A binder for the DUF1440 domain-containing protein faces a problem of mixed chemistry. The site is a largely helical surface where methionine, leucine, isoleucine and phenylalanine lie alongside arginine, histidine and glutamate. Covering nonpolar groups is generally favorable, but stripping water from charged ones is costly unless they find new partners.

The target sequence is: MSRVVYGAIAGLCATMAMTATMRALHSTLHHQDRYPLPPREITETLLPVSQRSAALATIISHFAYGAAAGAIFGALPRSTSGLVFGPSVWLASYLGWIPGAAILKPATQHPHQRNALMMAAHLVWGGCLVWGIRELEASAASAFSSGPLKDRQEGRLQ

The starting design, a helical minibinder of 85 residues, is: SSFILLFAQLTILAIMVVYGRATGDPELVEAAEEEALRVAEAAGPVEESLALFQENVEDFEFFYEMLEEEYAEAEEEEGGEGEDN

Predicted structure:
Amino acid sequence: MSRVVYGAIAGLCATMAMTATMRALHSTLHHQDRYPLPPREITETLLPVSQRSAALATIISHFAYGAAAGAIFGALPRSTSGLVFGPSVWLASYLGWIPGAAILKPATQHPHQRNALMMAAHLVWGGCLVWGIRELEASAASAFSSGPLKDRQEGRLQ
Amino acid sequence: SSFILLFAQLTILAIMVVYGRATGDPELVEAAEEEALRVAEAAGPVEESLALFQENVEDFEFFYEMLEEEYAEAEEEEGGEGEDN
Repeated sequence: MSRVVYGAIAGLCATMAMTATMRALHSTLHHQDRYPLPPREITETLLPVSQRSAALATIISHFAYGAAAGAIFGALPRSTSGLVFGPSVWLASYLGWIPGAAILKPATQHPHQRNALMMAAHLVWGGCLVWGIRELEASAASAFSSGPLKDRQEGRLQ
Repeated sequence: SSFILLFAQLTILAIMVVYGRATGDPELVEAAEEEALRVAEAAGPVEESLALFQENVEDFEFFYEMLEEEYAEAEEEEGGEGEDN
């Protein structure tokens, strides 16, 4: 199994871990600098069913994008830092193609607390990506050392 | 590791739950929740795995609500540009 495939799987998992981090950090800032979430009533009033489908498609695309970015990381040299790659993906997205497509405002137009939260979340993403790839590689190495492909009794000679 | 594969499965299933709830597909929601139970039972620590599944659903819902806010802001900007017919 190529490192690219491991990167895709780990990228999907890292995206969920990043989302969990965003929610946790948002809730812990409640007392002074909490970034407010919109009320559900406003969303139901202002976002019709067709836009709900667009939001769902964006979420699915976001996780697909995380898996694709993870696959790209798996294709990069093994010395590449996940803790640099994660924030780099965020900066390239939020300062480049996302504002260029008029989807979201650039990161320079958001509150500093939101930018710090997003930076922390993408650091988590990059770390989880590396950890996930290493775990998948370790699992594959164990399976190969006991597999029939090289049945020279390597696991049994110990 | 079995944990990474478990987490990937629970992530996909949480996405299916939120998608099914949002699109009014109770058969999808039920199927995803039943599969999450089977996956949790196969992993062994059933209560911990189901709790992780529920956290994934809640995190996905948080992200969905955050995106709905961003879409509402974008729509108002477009709507404000239509006054010069």

The binder meets the target mainly through its first and third helices. Every mutation is made in the binder, and each trial is compared with the baseline, the best design up to that point. All structures and binding effects here are computed, and only experiments could confirm them.

Trial 1 makes p.Ser1Thr/p.Glu58Gln. The backbone of binder Ser1 hydrogen-bonds to target Glu135 and Ser139, while Glu58, on the binder's third helix, forms a salt bridge with target Arg23. The pair is predicted to be harmful. The variant has no reliable modelled placement; losing the charge opposite Arg23 is a plausible cause, but the two mutations cannot be judged separately.

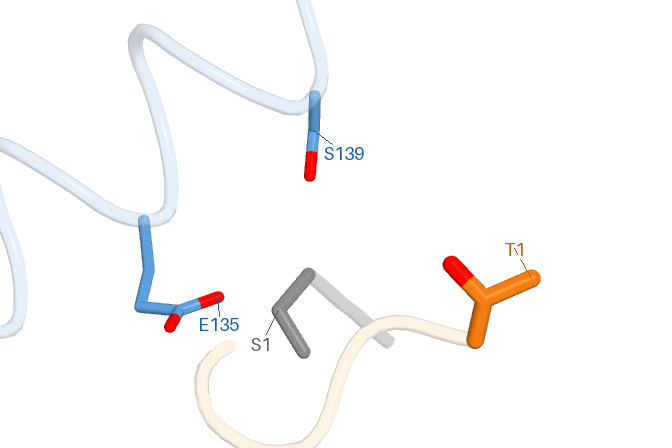
The p.Ser1Thr mutation is overlaid on the baseline pose, with the old side chain gray, the new one orange, and target Glu135 and Ser139 blue. Dashes in these pictures mark polar contacts in a single prediction; the text follows the consensus of the predictions, so the two can differ.

Trial 2, p.Glu65Lys, reverses the charge of a third-helix residue that only grazes target Pro38 and Arg40. The prediction rates it harmless, and the baseline is kept. The lysine brushes target Thr45, binder Glu69 moves from target Pro38 to Tyr35, and binder Glu55 loses its salt bridge to target Arg23. Position 65 seems too peripheral for its charge to matter much.

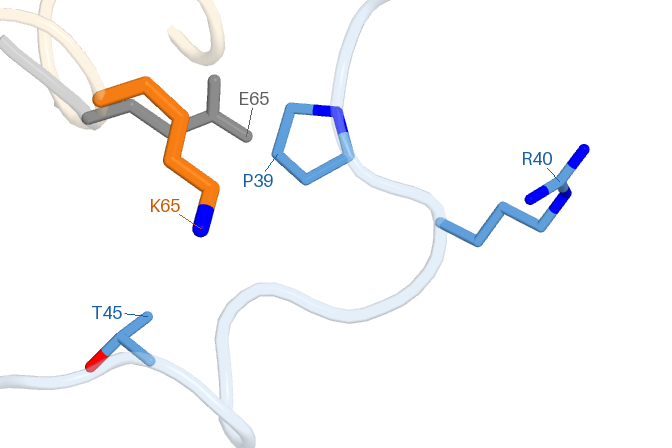
The p.Glu65Lys mutation is shown with target Pro39, Arg40 and Thr45.

In trial 3, p.Asn56Leu replaces a small polar residue of the third helix that rests against target Met16. The variant comes out behind in the prediction, with no dependable pose. Leucine would ordinarily suit a methionine neighbor, so the position may need the compactness or the amide of asparagine.

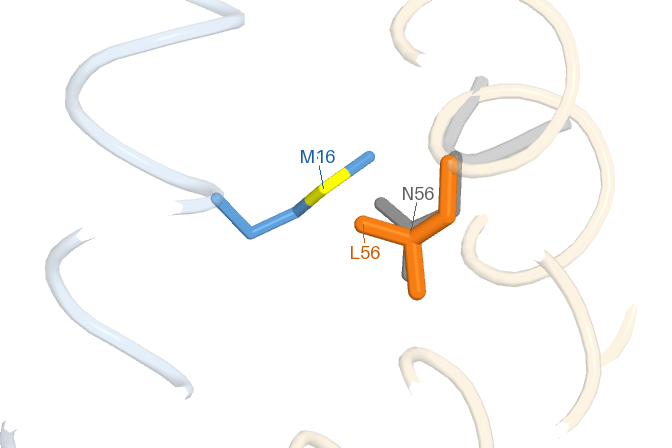
Target Met16 appears beside p.Asn56Leu.

Trial 4 makes p.Glu58Leu, exchanging the carboxylate that pairs with target Arg23 for a hydrocarbon. This is predicted to destabilize the complex. The new contacts are uncertain, but both this variant and that of trial 1 remove the same charge, suggesting that the salt bridge helps the starting design.

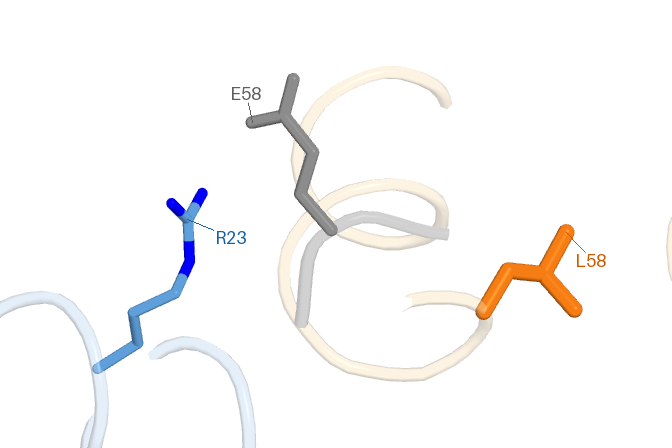
An overlay on the baseline pose shows p.Glu58Leu and target Arg23.

Trial 5 combines p.Met66Tyr/p.Tyr71Phe in the third helix. Binder Met66 makes glancing contact with target Met22, and binder Tyr71 lies against target Ala54 and Ala55 while hydrogen-bonding to Thr58. Predicted binding is about the same, so neither mutation is kept. The new tyrosine meets target Met22 and His26, and the phenylalanine meets Ala55 and Thr58. Added packing might offset the lost hydrogen bond, or neither may matter much.

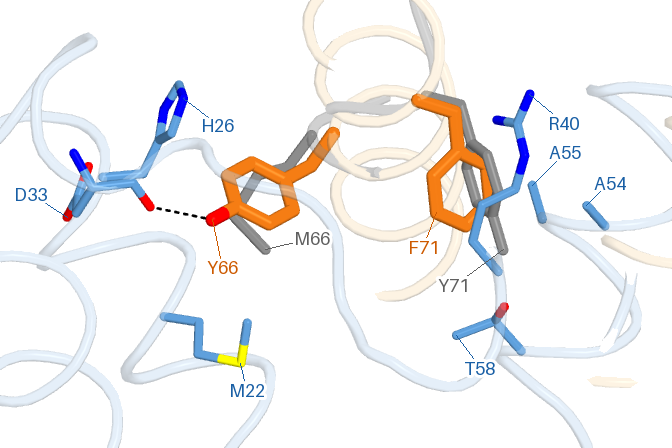
With the old binder laid onto the new pose, p.Met66Tyr/p.Tyr71Phe appears among target Met22, His26, Ala54, Ala55 and Thr58.

Trial 6 takes p.Tyr71Phe alone, removing the hydroxyl that bonds to target Thr58. It comes out roughly level in the prediction, and the tyrosine stays. The hydroxyl thus appears dispensable, although this variant's pose is too uncertain to show where the ring settles.

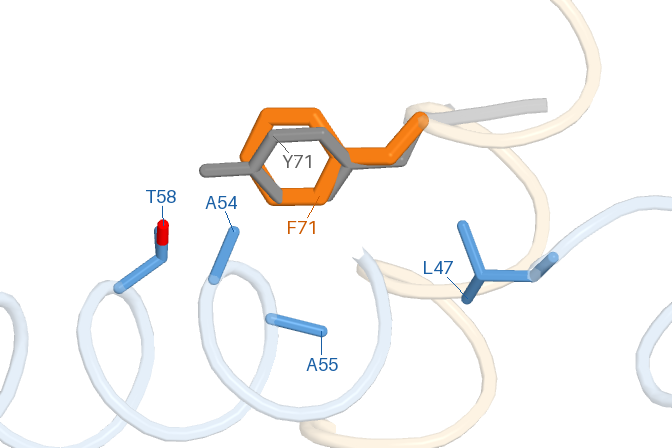
Target Leu47, Ala54, Ala55 and Thr58 are drawn with p.Tyr71Phe, overlaid on the baseline pose.

Trial 7 makes p.Ile15Pro/p.Phe63Ile. Ile15, in the binder's first helix, touches target Phe63, while the binder's own Phe63, in the third, sits against target Thr19, Ile59 and His62. The result is a poorer predicted binder that cannot be placed with confidence. Proline lacks the backbone hydrogen a helix needs, and isoleucine branches close to the backbone; either could be responsible.

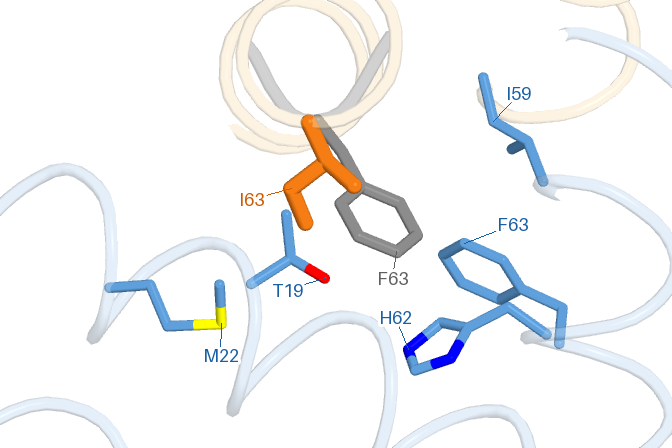
The p.Phe63Ile mutation is laid onto the baseline pose beside target Thr19, Met22, Ile59, His62 and Phe63.

In trial 8, p.Glu68Asp shortens a third-helix side chain that lies along target Thr43 and Leu47. The mutation is predicted to be harmful, and its contacts remain unresolved. Because the charge is preserved, the likely loss is reach and nonpolar surface, though aspartate is also a poorer helix former.

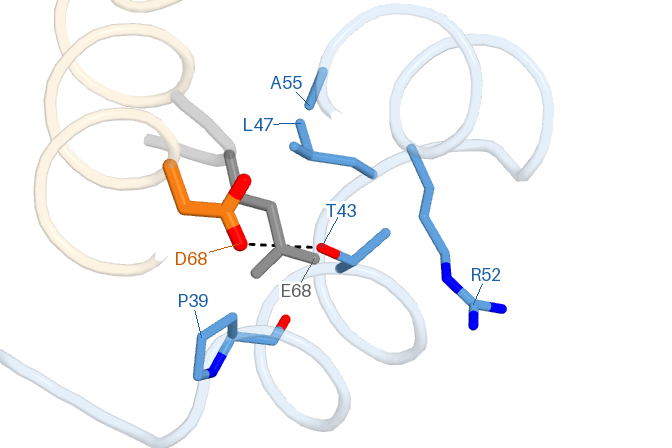
Target Pro39, Thr43, Leu47, Arg52 and Ala55 are shown around p.Glu68Asp.

Trial 9 pairs p.Phe62Ala/p.Glu77Asp, both in the third helix. Binder Phe62 nestles among target Met22, Arg23, His26 and Leu37, whereas binder Glu77 scarcely reaches target Lys105. The variant falls behind in the prediction and has no trustworthy pose. Removing a well-packed ring is the likelier cause, although this trial does not isolate it.

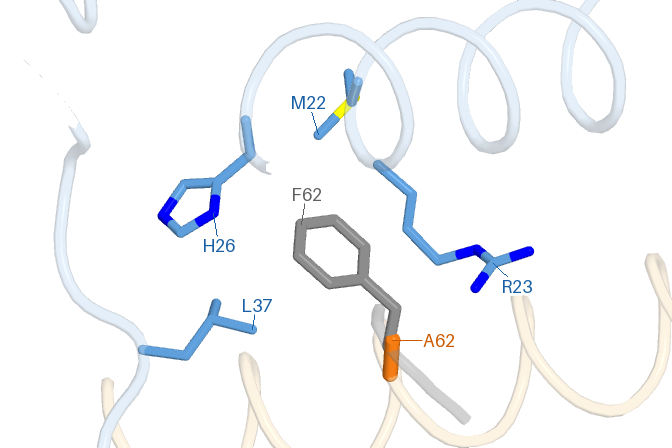
An overlay on the baseline pose shows p.Phe62Ala with target Met22, Arg23, His26 and Leu37.

Trial 10, p.Phe62Trp, enlarges that same ring beside target Met22, Arg23, His26 and Leu37. It is predicted to stabilize the complex, and the variant becomes the baseline. The tryptophan keeps all these partners except Leu37. Elsewhere, binder Leu67 gains target Ala55, while binder Glu55, Asp59 and Phe60 lose contact with target Arg23, Thr19 and Ile59, respectively. The broader indole probably covers the methionine, arginine and histidine more fully, outweighing those losses.

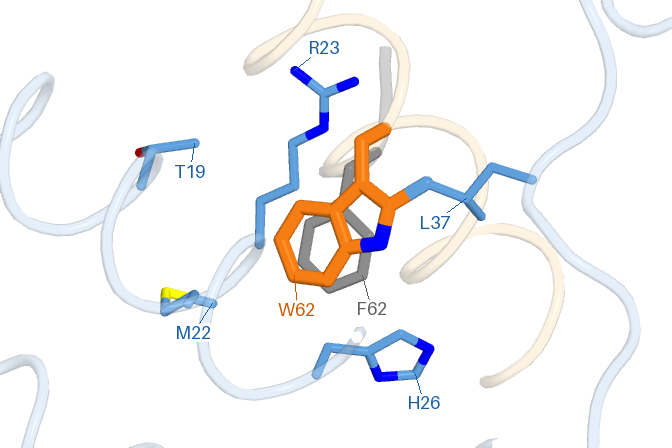
The p.Phe62Trp mutation is shown with target Thr19, Met22, Arg23, His26 and Leu37.

Trial 11 makes p.Asn56Arg at the residue adjoining target Met16. The prediction puts it behind the new baseline. Arginine still touches Met16, and the surrounding changes are mixed: binder Phe3 and Phe60 gain contacts, while binder Thr11 and Tyr19 lose target Leu12 and Ile60. These contacts give no clear explanation, but the results for leucine and arginine together suggest that larger residues fit poorly here.

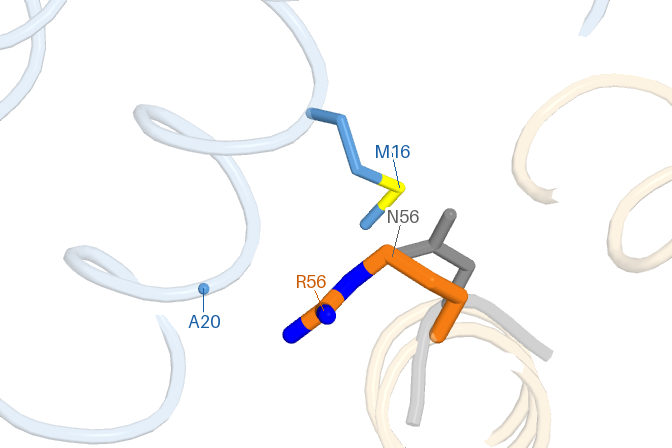
Target Met16 and Ala20 accompany p.Asn56Arg.

In trial 12, p.Phe63Asn puts a small amide in place of the binder ring that now contacts target Thr19, Met22, Ile59 and His62. The variant is a far poorer predicted binder. No reliable pose emerges, but asparagine would probably leave this largely nonpolar space underfilled and bury a polar group without partners.

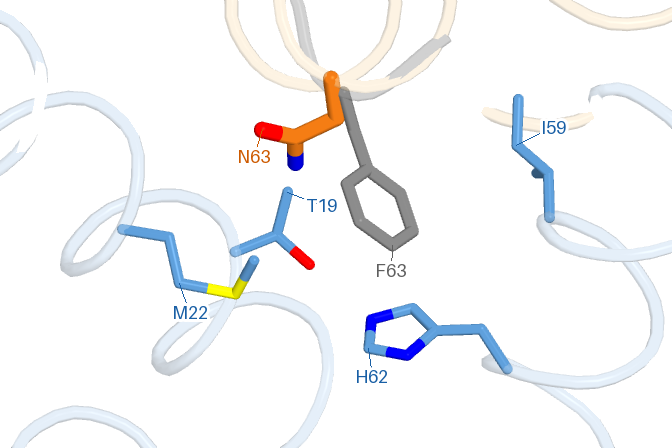
Laid onto the baseline pose, p.Phe63Asn appears with target Thr19, Met22, Ile59 and His62.

Trial 13 makes p.Glu65Ala/p.Glu69Trp in the third helix. In this baseline, binder Glu65 has no persistent partner, and binder Glu69 forms a salt bridge with Arg34 in a target loop. The pair is predicted to be harmless but offers no gain, and is not carried forward. The tryptophan leans on Arg34, so packing may stand in for the ion pair. Binder Phe3 also gains target Trp131, while binder Tyr19 loses target Ile60.

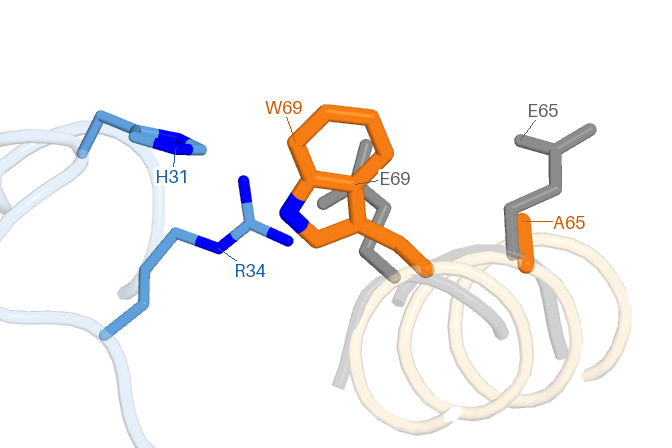
Target His31 and Arg34 are drawn with p.Glu65Ala/p.Glu69Trp, the old binder laid onto the new pose.

Trial 14 combines p.Phe63Met/p.Glu68Leu. The binder's ring contacts target Thr19, Met22, Ile59 and His62, and the glutamate now only skims target Arg52 and Ala55. This variant comes out ahead in the prediction, and both mutations join the baseline. The pose shifts: methionine meets target Thr19, Ile59, His62 and Phe63, and leucine meets target Glu44, Leu47 and Arg52. Binder Phe60 and Leu67 also reach target Ile59, and binder Glu65 reaches target Arg40. Flexible methionine may adapt well to the space while leucine adds nonpolar surface, but neither can be credited alone.

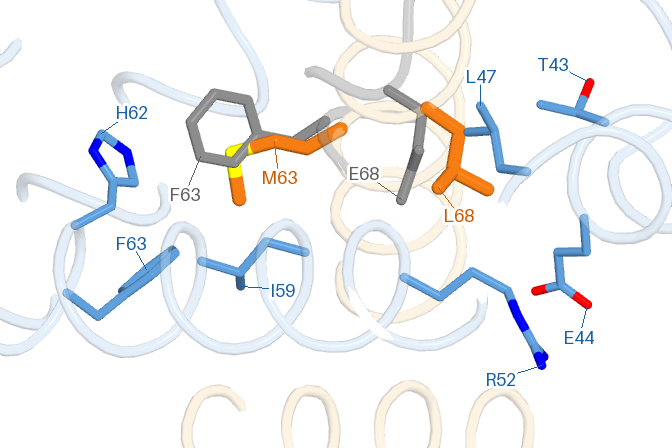
The pair p.Phe63Met/p.Glu68Leu is shown with target Thr43, Glu44, Leu47, Arg52, Ile59, His62 and Phe63.

Trial 15, p.Trp62Asn, replaces the indole lying against target Met22, Arg23 and His26. It is predicted to destabilize the complex severely, and the variant's placement is uncertain. Read alongside the alanine and tryptophan variants, this suggests that the patch needs a broad aromatic surface that a small amide cannot supply.

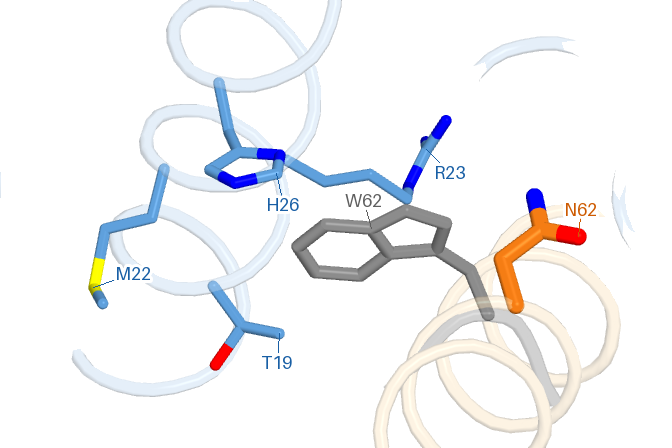
Target Thr19, Met22, Arg23 and His26 are drawn around p.Trp62Asn.

Trial 16 makes p.Thr11Tyr/p.Tyr71Val. Thr11, on the binder's first helix, fits among target Leu12, Met16 and Phe63; binder Tyr71 contacts target Gln51, Ala54 and Ala55 and hydrogen-bonds to Thr58. The pair is predicted to be very harmful. Without a dependable pose the cause stays open: tyrosine may crowd position 11, valine may sacrifice the ring's packing at 71, or both.

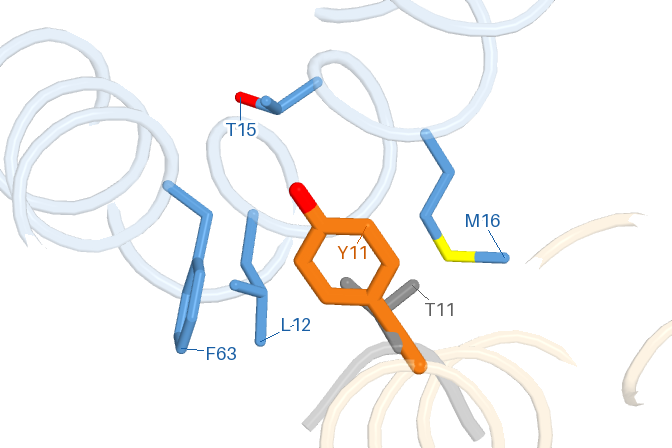
The p.Thr11Tyr mutation appears with target Leu12, Thr15, Met16 and Phe63.

In trial 17, p.Phe60Leu trims a third-helix residue that touches target Met16, Ile59 and Phe63. The mutation is predicted to be helpful and is kept. Leucine retains target Met16 and Phe63, while binder Asp59, Tyr64 and Leu68 gain packing against target Arg23, Arg52 and Gln51, respectively. Binder Ile4 and Glu65 lose target Cys13 and Arg40, and binder Glu58 gives up its salt bridge, which appears dispensable in this setting. A smaller hydrophobic residue may let the helix settle more comfortably.

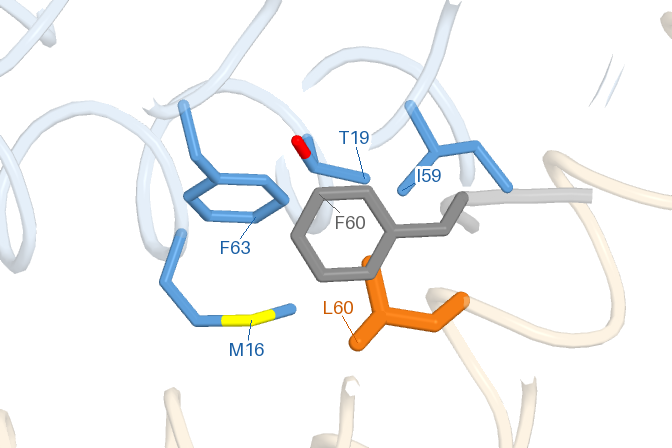
Target Met16, Thr19, Ile59 and Phe63 are shown with p.Phe60Leu.

The best design overall carries p.Phe60Leu/p.Phe62Trp/p.Phe63Met/p.Glu68Leu. It is a far better predicted binder than the starting design, and its interface is modelled with confidence.

Its sequence is: SSFILLFAQLTILAIMVVYGRATGDPELVEAAEEEALRVAEAAGPVEESLALFQENVEDLEWMYEMLLEEYAEAEEEEGGEGEDN

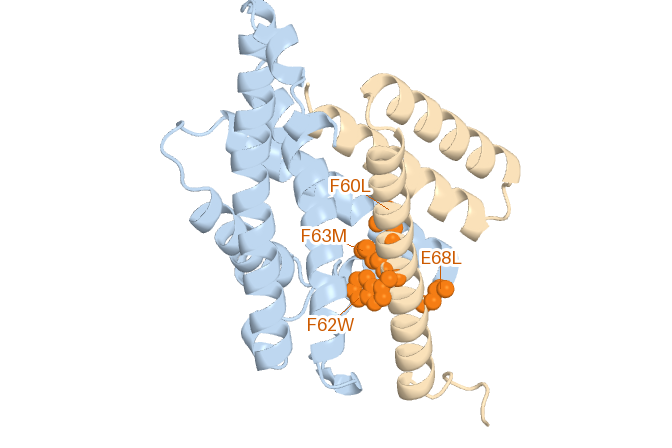
The whole final complex is shown with the target pale blue, the binder pale orange, and side chains that differ from the start as orange spheres.

Against this target, the predictions favor a nonpolar face on the binder's third helix, with each side chain sized to its place. Position 62 does best with a large aromatic, tryptophan, against target Met22, Arg23 and His26, whereas position 60 prefers leucine to phenylalanine against target Met16 and Phe63. Methionine at 63 and leucine at 68 are favored as a pair. Position 56 suits compact asparagine, and position 71 accepts either tyrosine or phenylalanine. An acidic partner for target Arg23 appears useful, a role that binder Asp59 fills in the final model. The first helix completes the modelled interface, chiefly through Ile4, Leu5, Phe7, Thr11, Ile15 and Tyr19, though none of these is tested alone, while peripheral positions 65 and 69 tolerate the substitutions tried.

The predictions argue against small polar residues at 62 or 63, larger residues at 56, aspartate at 68, and removing the charge at 58 while it pairs with target Arg23. Less certainly, since each is tried only alongside another mutation, they also disfavor alanine at 62, isoleucine at 63, valine at 71, a bulky ring at 11 and proline within the first helix.